The target is an FNR-like transcriptional regulator from Leuconostoc, possibly a single domain of the full protein. Its binding site is mostly helical, with hydrophobic and charged side chains along its length and a few strand and loop residues beside it.

Target sequence: MSHSEFACVKAAPIFSHLPDDIIAQLVNISTHQKKYSAGSYIYEPDDDLSALFVVDSGQVDIFNVNDNGQELLLYSLTNHQMDIEASIFTDAKHHHFARAKVDSAICMIRRKDFQALLHRNTSLALKMLNTYGERLTALEQRQISLSLQNADERLVQYFEDLSAIRMSKTFHLDVTKKELAASLHITPETLSRLFNKLTRDGKIKLNKREVTLL

Starting design, a 72-residue minibinder with two helices joined by a loop: HEELWRQFNPLFAKFLRFLPGLLALHAQYEEFRRRGESFSPAAQRVLRQFNEGRARAREELAQLRAILKAIQ

Predicted starting complex, target first:
């Protein structure tokens, strides 16, 4: 069953609080659905930003390409998420690539109609700020989680690398615990807990700055 | 309230231009981590930039919220 453009727009959290007659007006004048096969581009850098979109189904990846030609994913949009680019308020040009990762259907909304709605409705502006605040919070939580999840693996790899270089299971640490903690992006207190954990688990023996892999 | 929107729009545009760059820094750091290179000088520079940028983005978001509260 295909979704109507009204249902597509109404489901987006940015729009869901608005009266249905406002949403219907936007859909009648401005909104149409377009389908993209996997790998198809929705926009590229320097394209005119004449329309925004809400993902009805599928997934759209927003990314840049660095000087080495590597794709750097910025974020992904799935069902009911809207792509809002900063340039909507400035030069009205896209500054990123948008590509369908899988077969996707999107609802396009004209930039001018969206801008008019935003200026008449402070609650929409506030909703957009809350969406971006949630993205910042998620990035903070992910950074904290990744730091904790990987610390054991990073420390073990460091010891294995030293063991290989020195051709010995017993070797001297070239750096202080403070310096090692900094390079692992953890506190010295967290590093001390990791040393104790690895010793308790029978993976190392530590005597001052001498480590023995067990 | 026209003056308040004149203050809001350029600051919001600045914040929105900054946010994708912050997301890109996070993605670059994730790539270093996946390759086991999280301790490299390049990865450490990206992480520092990300943390500094995150702090700035939070400050700008607070300013934007204050302007919207003043508008209503």
């Amino acid at each position: 069953m295909s979704h109507s453009e009204f249902a597509c727009v109404k489901a987006a959290p940015i729009f869901s609080h608005l009266p249905d007659d406002i949403i219907a007006q936007l859909v009648n004048i401005s909104t149409h659905q377009k389908k993209y096969s996997a790998g198809s581009y929705i926009y590229e850098p320097d394209d005119d930003l004449s329309a925004l979109f809400v993902v009805d189904s599928g997934q759209v990846d927003i990314f840049n390409v660095n000087d080495n030609g590597q794709e750097l994913l910025l974020y992904s949009l799935t069902n009911h998420q809207m792509d809002i680019e900063a340039s909507i308020f400035t030069d009205a040009k896209h500054h990123h690539f948008a590509r369908a990762k899988v077969d996707s259907a999107i609802c396009m909304i004209r930039r001018k109609d969206f801008q008019a709605l935003l200026h008449r409705n402070t609650s929409l502006a506030l909703k957009m700020l809350n969406t971006y605040g949630e993205r910042l919070t998620a990035l903070e939580q992910r950074q904290i989680s990744l730091s904790l999840q990987n610390a054991d693996e990073r420390l073990v790899q460091y010891f294995e690398d030293l063991s290989a270089i020195r051709m010995s299971k017993t070797f001297h640490l070239d750096v202080t615990k403070k310096e090692l903690a900094a390079s692992l992006h953890i506190t010295p207190e967290t590093l001390s807990r990791l040393f104790n954990k690895l010793t308790r688990d029978g993976k190392i023996k530590l005597n001052k700055r001498e480590v023995t892999l067990l | 309230h026209e003056e308040l929107w004149r203050q809001f729009n350029p600051l919001f545009a600045k914040f929105l231009r900054f946010l994708p760059g912050l997301l890109a820094l996070h993605a670059q750091y994730e790539e270093f981590r996946r390759r086991g290179e999280s301790f490299s000088p390049a990865a450490q520079r990206v992480l520092r930039q990300f943390n500094e940028g995150r702090a700035r983005a939070r400050e700008e978001l607070a300013q934007l919220r204050a302007i919207l509260k003043a508008i209503q």

All structures and binding effects here are computed estimates that experiments would have to confirm. Each round was built on, and compared with, the best design up to that point, called the current lead. Residues belong to the binder unless assigned to the target.

In round 1, Leu19Tyr was predicted to improve binding. Leucine at this first-helix position had touched only target Tyr132, whereas tyrosine also reached target Ile14 and Leu136. The larger ring may have filled the space better, although Phe15 and Ala57 lost their own contacts with target Leu136. The mutation was carried forward.

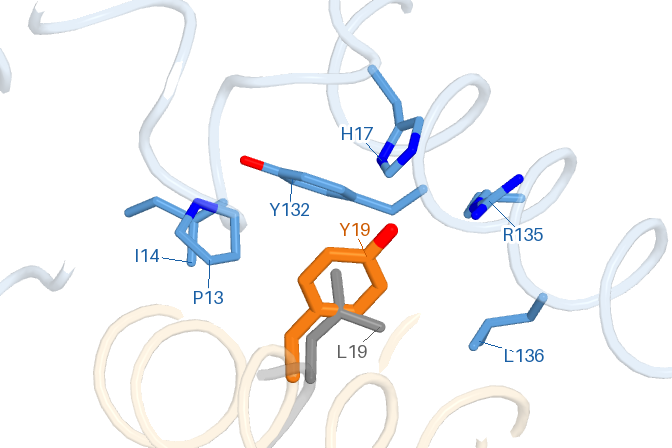
Leu19Tyr near target Ile14, Tyr132 and Leu136, with the old binder laid onto the new pose, the old side chain gray, the new one orange and target residues blue. Each close-up shows one of several predicted models, with close polar atoms joined by dashes; the text follows the consensus of the predictions, so the two can differ.

When Phe15Ser was introduced in round 2, the prediction was tighter binding. Both side chains lay against target Tyr132, but with serine the binder's backbone also hydrogen-bonded to it. Earlier in the first helix, Trp5 and Phe8 gained contact with target Ala125, suggesting that removing a bulky ring let the helix settle differently. This variant became the current lead.

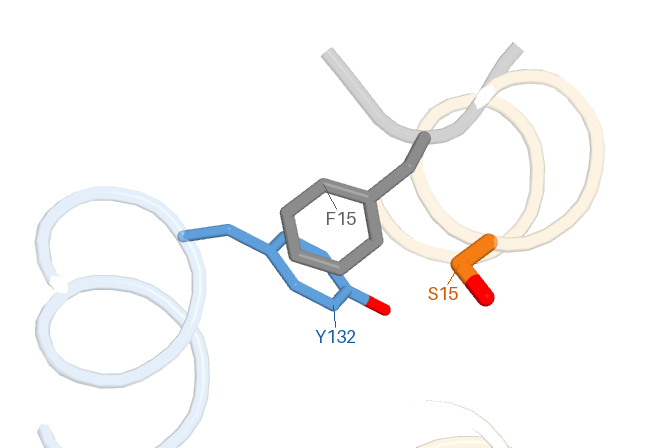
Phe15Ser beside target Tyr132.

The affinity of round 3's Tyr19Phe/Leu68Val variant was estimated to be lower than that of the current lead. Position 19 lost its hydroxyl but stayed against target Arg135 and Leu139 and added target Tyr132. On the second helix, the shorter Val68 retained target Ala125 and Leu126 but no longer reached target Leu129. This round could not separate the two effects, and the pair was dropped.

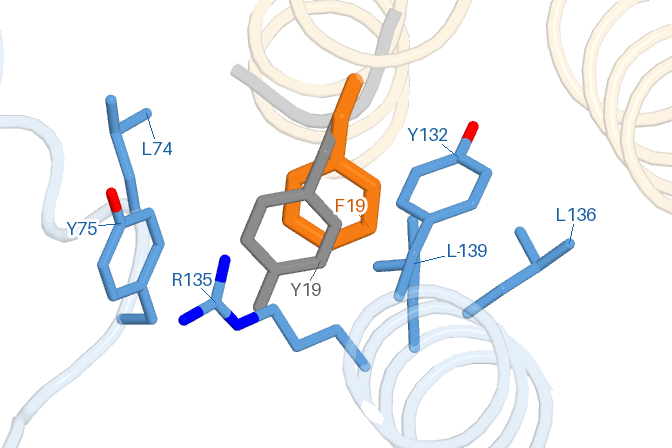
Tyr19Phe with target Tyr132, Arg135 and Leu139.

Next to the current lead, round 4's Leu64Phe variant was predicted to bind far worse. Leu64, on the second helix, had rested against target Leu129. The variant could not be placed reliably on the target, so its contacts were unknown, but a rigid ring may have been too large for this leucine-to-leucine fit. Leu64 stayed.

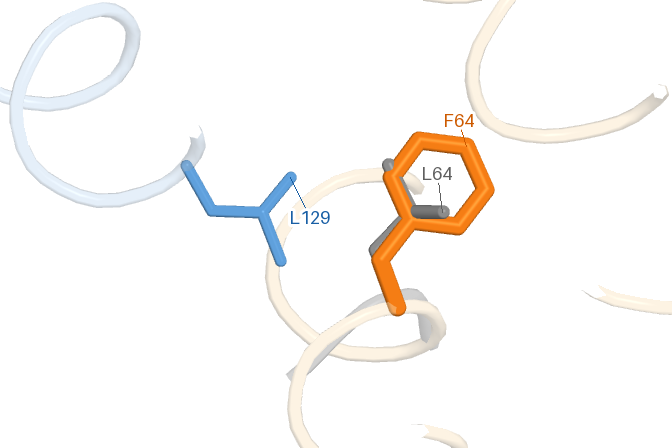
Leu64Phe beside target Leu129.

Checked in silico in round 5, Tyr29Phe looked like a wash. Removing the hydroxyl from this first-helix residue cost a hydrogen bond to target Asn150, while the ring remained on target Leu146 and picked up target Ser147. The bond apparently added little on balance, and the current lead was unchanged.

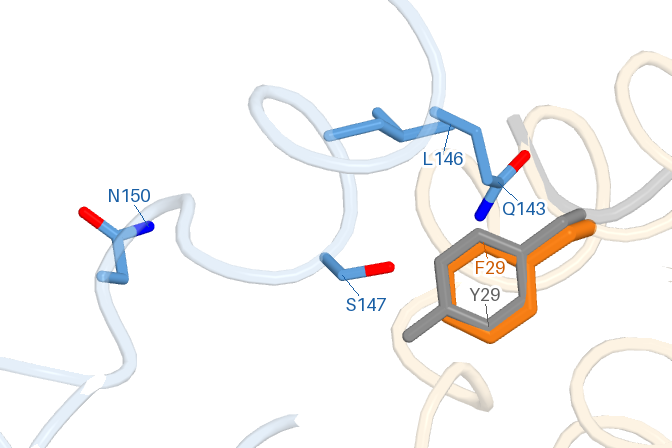
Tyr29Phe with target Leu146, Ser147 and Asn150.

Round 6, Trp5His/Tyr19Val, gave a binder expected to be much looser than the current lead. Trp5 had contacted target His119 and Ala125, and Tyr19 target Arg135 and Leu139. With both residues made smaller, no dependable binding arrangement emerged. Losing aromatic surface at two separate points on the first helix was a plausible cause, though neither mutation could be blamed individually. Both were discarded.

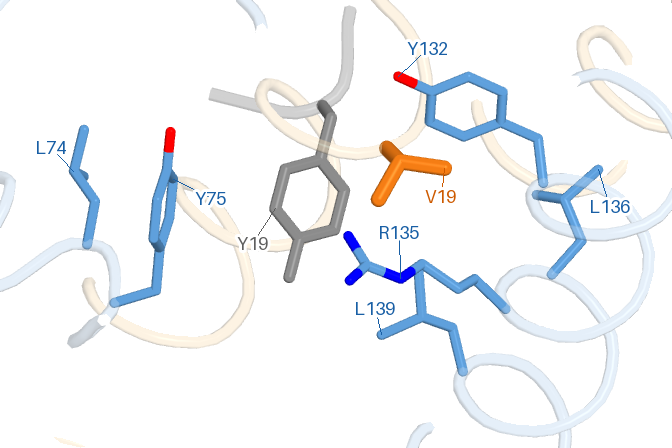
Tyr19Val with target Tyr132, Arg135 and Leu139.

In round 7, Arg54Met was computed to strengthen binding. In the current lead, this second-helix arginine had merely leaned on target Glu140, without the salt bridge seen in the starting design. Methionine kept that contact and added target Leu136 and Leu139, so a flexible, nonpolar chain seemed better matched to these leucines than a charged one. Met54 was carried forward.

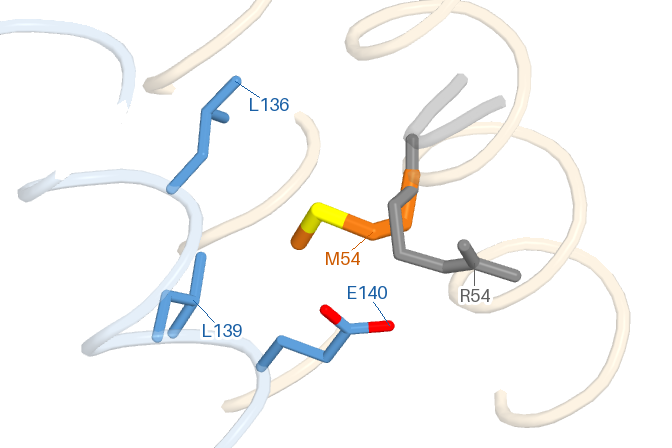
Arg54Met with target Leu136, Leu139 and Glu140.

Introducing His26Asp in round 8 led to looser predicted binding. The first-helix histidine had touched target Leu139, Arg142 and Gln143, hydrogen-bonding to the last. Aspartate formed a salt bridge with target Arg142 but lost target Gln143 altogether. The new charge pair may not have repaid the lost contact and the cost of placing a carboxylate beside a leucine. His26 was retained.

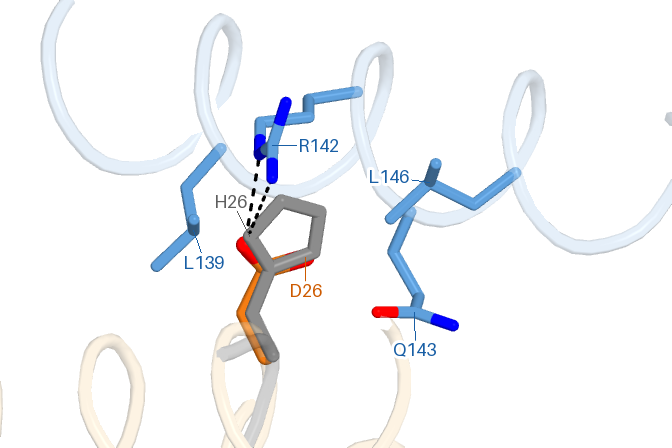
His26Asp with target Leu139, Arg142 and Gln143.

Round 9's Tyr19Leu variant had an estimated affinity below that of the current lead. Tyrosine had spanned target Tyr132, Arg135 and Leu139, while leucine reached only the arginine. Nearby, Leu16 lost target Ile84 and Phe89, and Arg17 lost target Ala86. The large ring appeared to help seat this part of the helix, and it was kept.

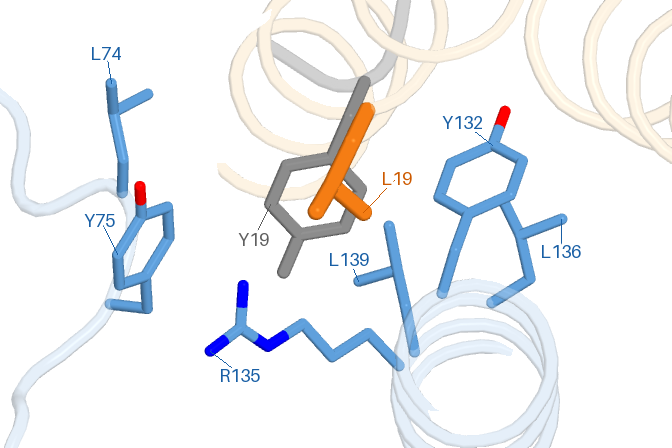
Tyr19Leu with target Tyr132, Arg135 and Leu139.

Compared with the current lead, His26Ile/Phe39Gln in round 10 was modelled to bind about equally well. Ile26 gave up the hydrogen bond to target Gln143 but still lay against it, along with target Arg142 and Leu146, and Glu30 gained a salt bridge to target Arg142. In the loop, Phe39 had contacted target Arg154 and Leu184, whereas glutamine only grazed the arginine. The mutations may have been harmless or may have offset each other, and neither was adopted.

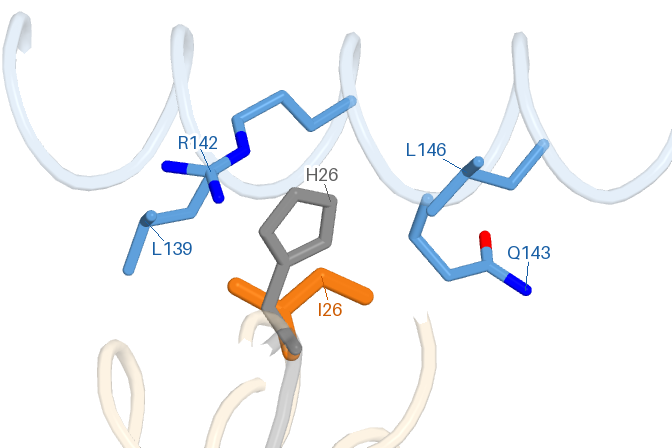
His26Ile with target Arg142, Gln143 and Leu146.

A computational check of Phe39Tyr in round 11 suggested little change in binding. Tyrosine stayed on target Arg154 and hydrogen-bonded to its backbone, but the contact with target Leu184 disappeared, as did a hydrogen bond from Arg33 to target Gln149. Gains and losses seemed to balance, and Phe39 remained.

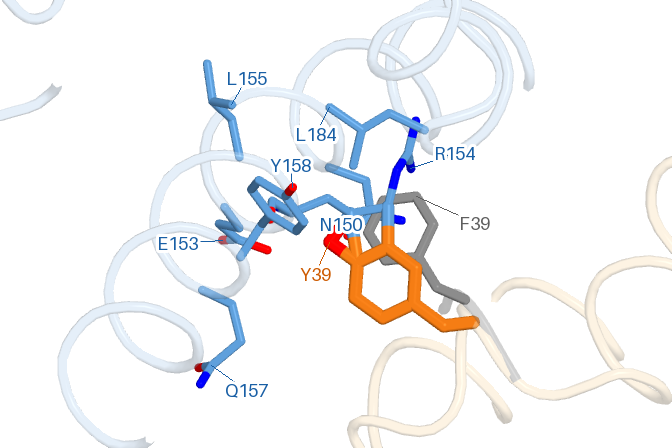
Phe39Tyr with target Arg154 and Leu184.

Round 12, Trp5Leu, produced a binder predicted to be far weaker than the current lead. Near the start of the first helix, tryptophan had covered target Leu118, His119, Thr122 and Ala125, of which leucine touched only the histidine. Hydrophobicity alone seemed insufficient here, with the breadth of the indole ring needed to span the patch. Trp5 stayed.

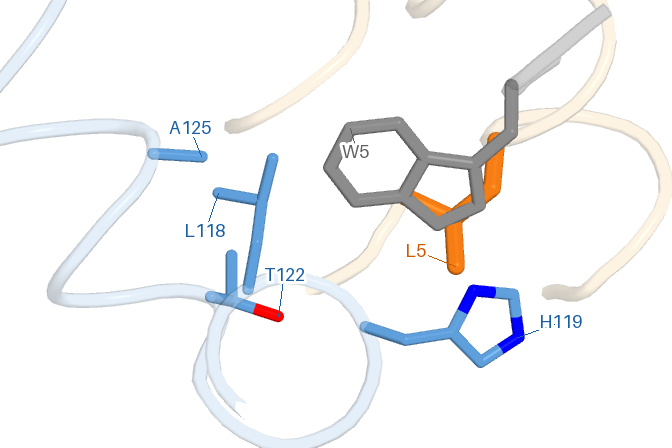
Trp5Leu with target Leu118, His119, Thr122 and Ala125.

In round 13, Phe18Arg/Leu68Val was modelled to improve binding. Phe18, on the first helix, had made no lasting target contact, and arginine only brushed target Tyr132, while Ser15 gained a further hydrogen bond to that tyrosine. Val68 again kept target Ala125 and Leu126 and let go of target Leu129. A charged residue may suit the edge of the interface, but the contacts did not clearly explain the gain, and neither mutation was tested alone. Both entered the current lead.

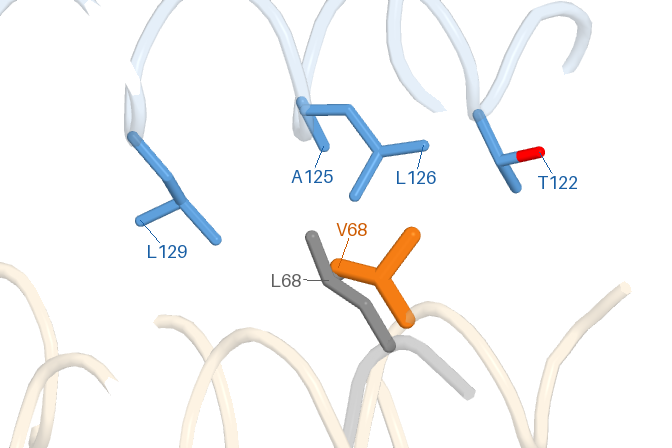
Leu68Val with target Ala125, Leu126 and Leu129.

With Leu23Glu introduced in round 14, looser binding was predicted. The first-helix leucine had nestled against the target's strand residues Leu72 and Leu74. Glutamate lost the former, touched target Leu139 and formed a salt bridge with target Arg142, while the salt bridge from Arg33 to target Glu153 disappeared. As in round 8, an acid among leucines seemed to cost more than pairing with the arginine returned. Leu23 was kept.

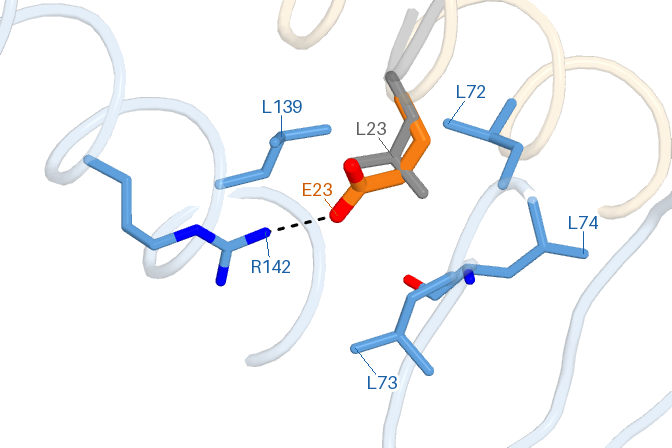
Leu23Glu with target Leu72, Leu74, Leu139 and Arg142.

The affinity of round 15's Phe39Trp variant was estimated to be close to that of the current lead. The larger ring stayed on target Arg154 and exchanged target Asn150 for target His185. Extra bulk in the loop apparently shifted contacts without adding much, and the mutation was not taken up.

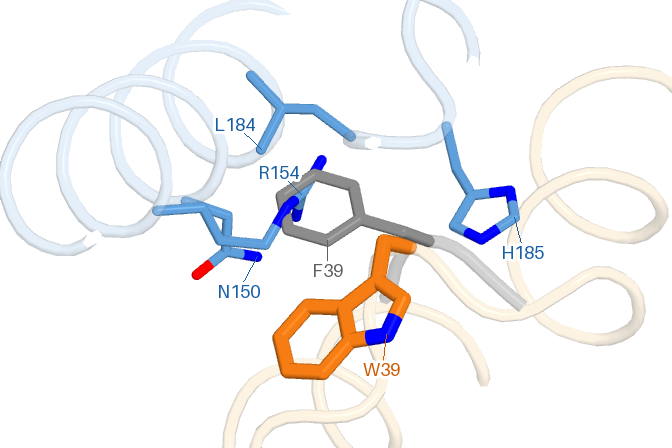
Phe39Trp with target Asn150, Arg154 and His185.

Next to the current lead, round 16's Tyr19Phe variant was computed to bind worse. Tyr19 by now touched target Leu74 and hydrogen-bonded to its backbone. Phenylalanine lost both interactions, despite lying against target Tyr132, Arg135, Leu136 and Leu139. This isolated the hydroxyl as useful, plausibly as a link to the target's strand, and suggested that its removal had also hurt in round 3. Tyr19 stayed.

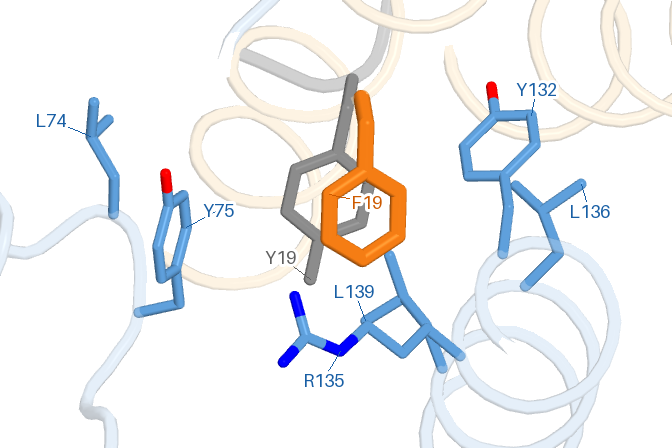
Tyr19Phe with target Leu74, Tyr132, Arg135 and Leu139.

Checked in silico in round 17, Ser15Val/Ser38His looked like a downgrade. Val15 preserved the backbone hydrogen bond to target Tyr132 but could not make serine's side-chain bond. In the loop, His38 still touched target Asn150 but no longer hydrogen-bonded to it, and Tyr19 also lost its bond to target Leu74. Any of these losses could have mattered, and both serines were retained.

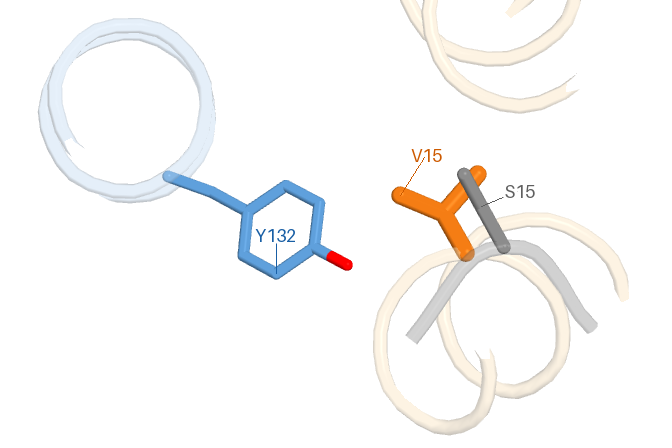
Ser15Val beside target Tyr132.

Round 18, Tyr29Asn, gave a binder expected to be on par with the current lead. Asparagine gave up target Leu146 and Asn150 and hydrogen-bonded to target Gln143 instead. Together with round 5, this suggested a tolerant position with several possible partners. The mutation was not carried forward.

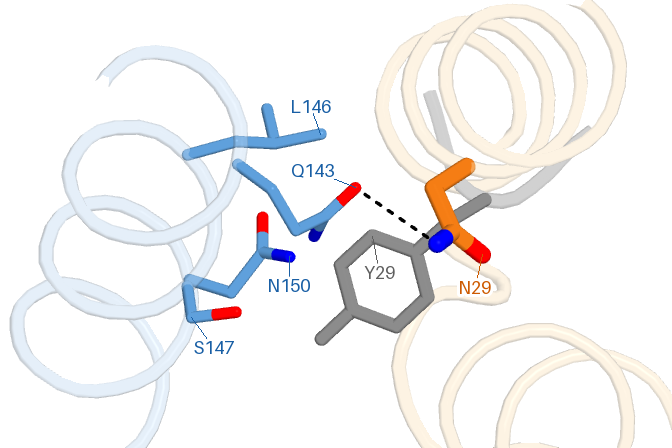
Tyr29Asn with target Gln143, Leu146 and Asn150.

The best design overall came from round 13 and carried Phe15Ser/Phe18Arg/Leu19Tyr/Arg54Met/Leu68Val. It was predicted to bind far better than the starting design, and its interface was modelled with confidence.

Final sequence: HEELWRQFNPLFAKSLRRYPGLLALHAQYEEFRRRGESFSPAAQRVLRQFNEGMARAREELAQLRAIVKAIQ

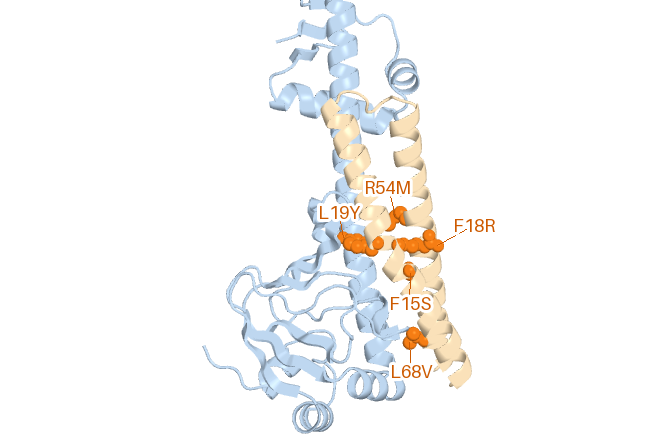
The whole final complex, with the target pale blue, the binder pale orange and side chains that differ from the start shown as orange spheres.

Against this target, the predictions favor well-fitted hydrophobic contacts along both binder helices, supported by a few hydrogen bonds. On the first helix, that means a broad tryptophan at 5, a small serine at 15 beside target Tyr132, a tyrosine with its hydroxyl at 19, and leucine at 23 against the target's strand. On the second, they favor methionine over arginine at 54, and leucine at 64 against target Leu129. Phe12, Leu16 and Phe50 also line the modelled interface but were never varied, and Arg18 and Val68 are supported only as a pair.

Positions 29 and 39 tolerated varied side chains with little predicted effect. The predictions argue against shrinking the rings at 5 or 19, placing phenylalanine at 15 or 64, and putting acids at 23 or 26, even where these form a salt bridge with target Arg142.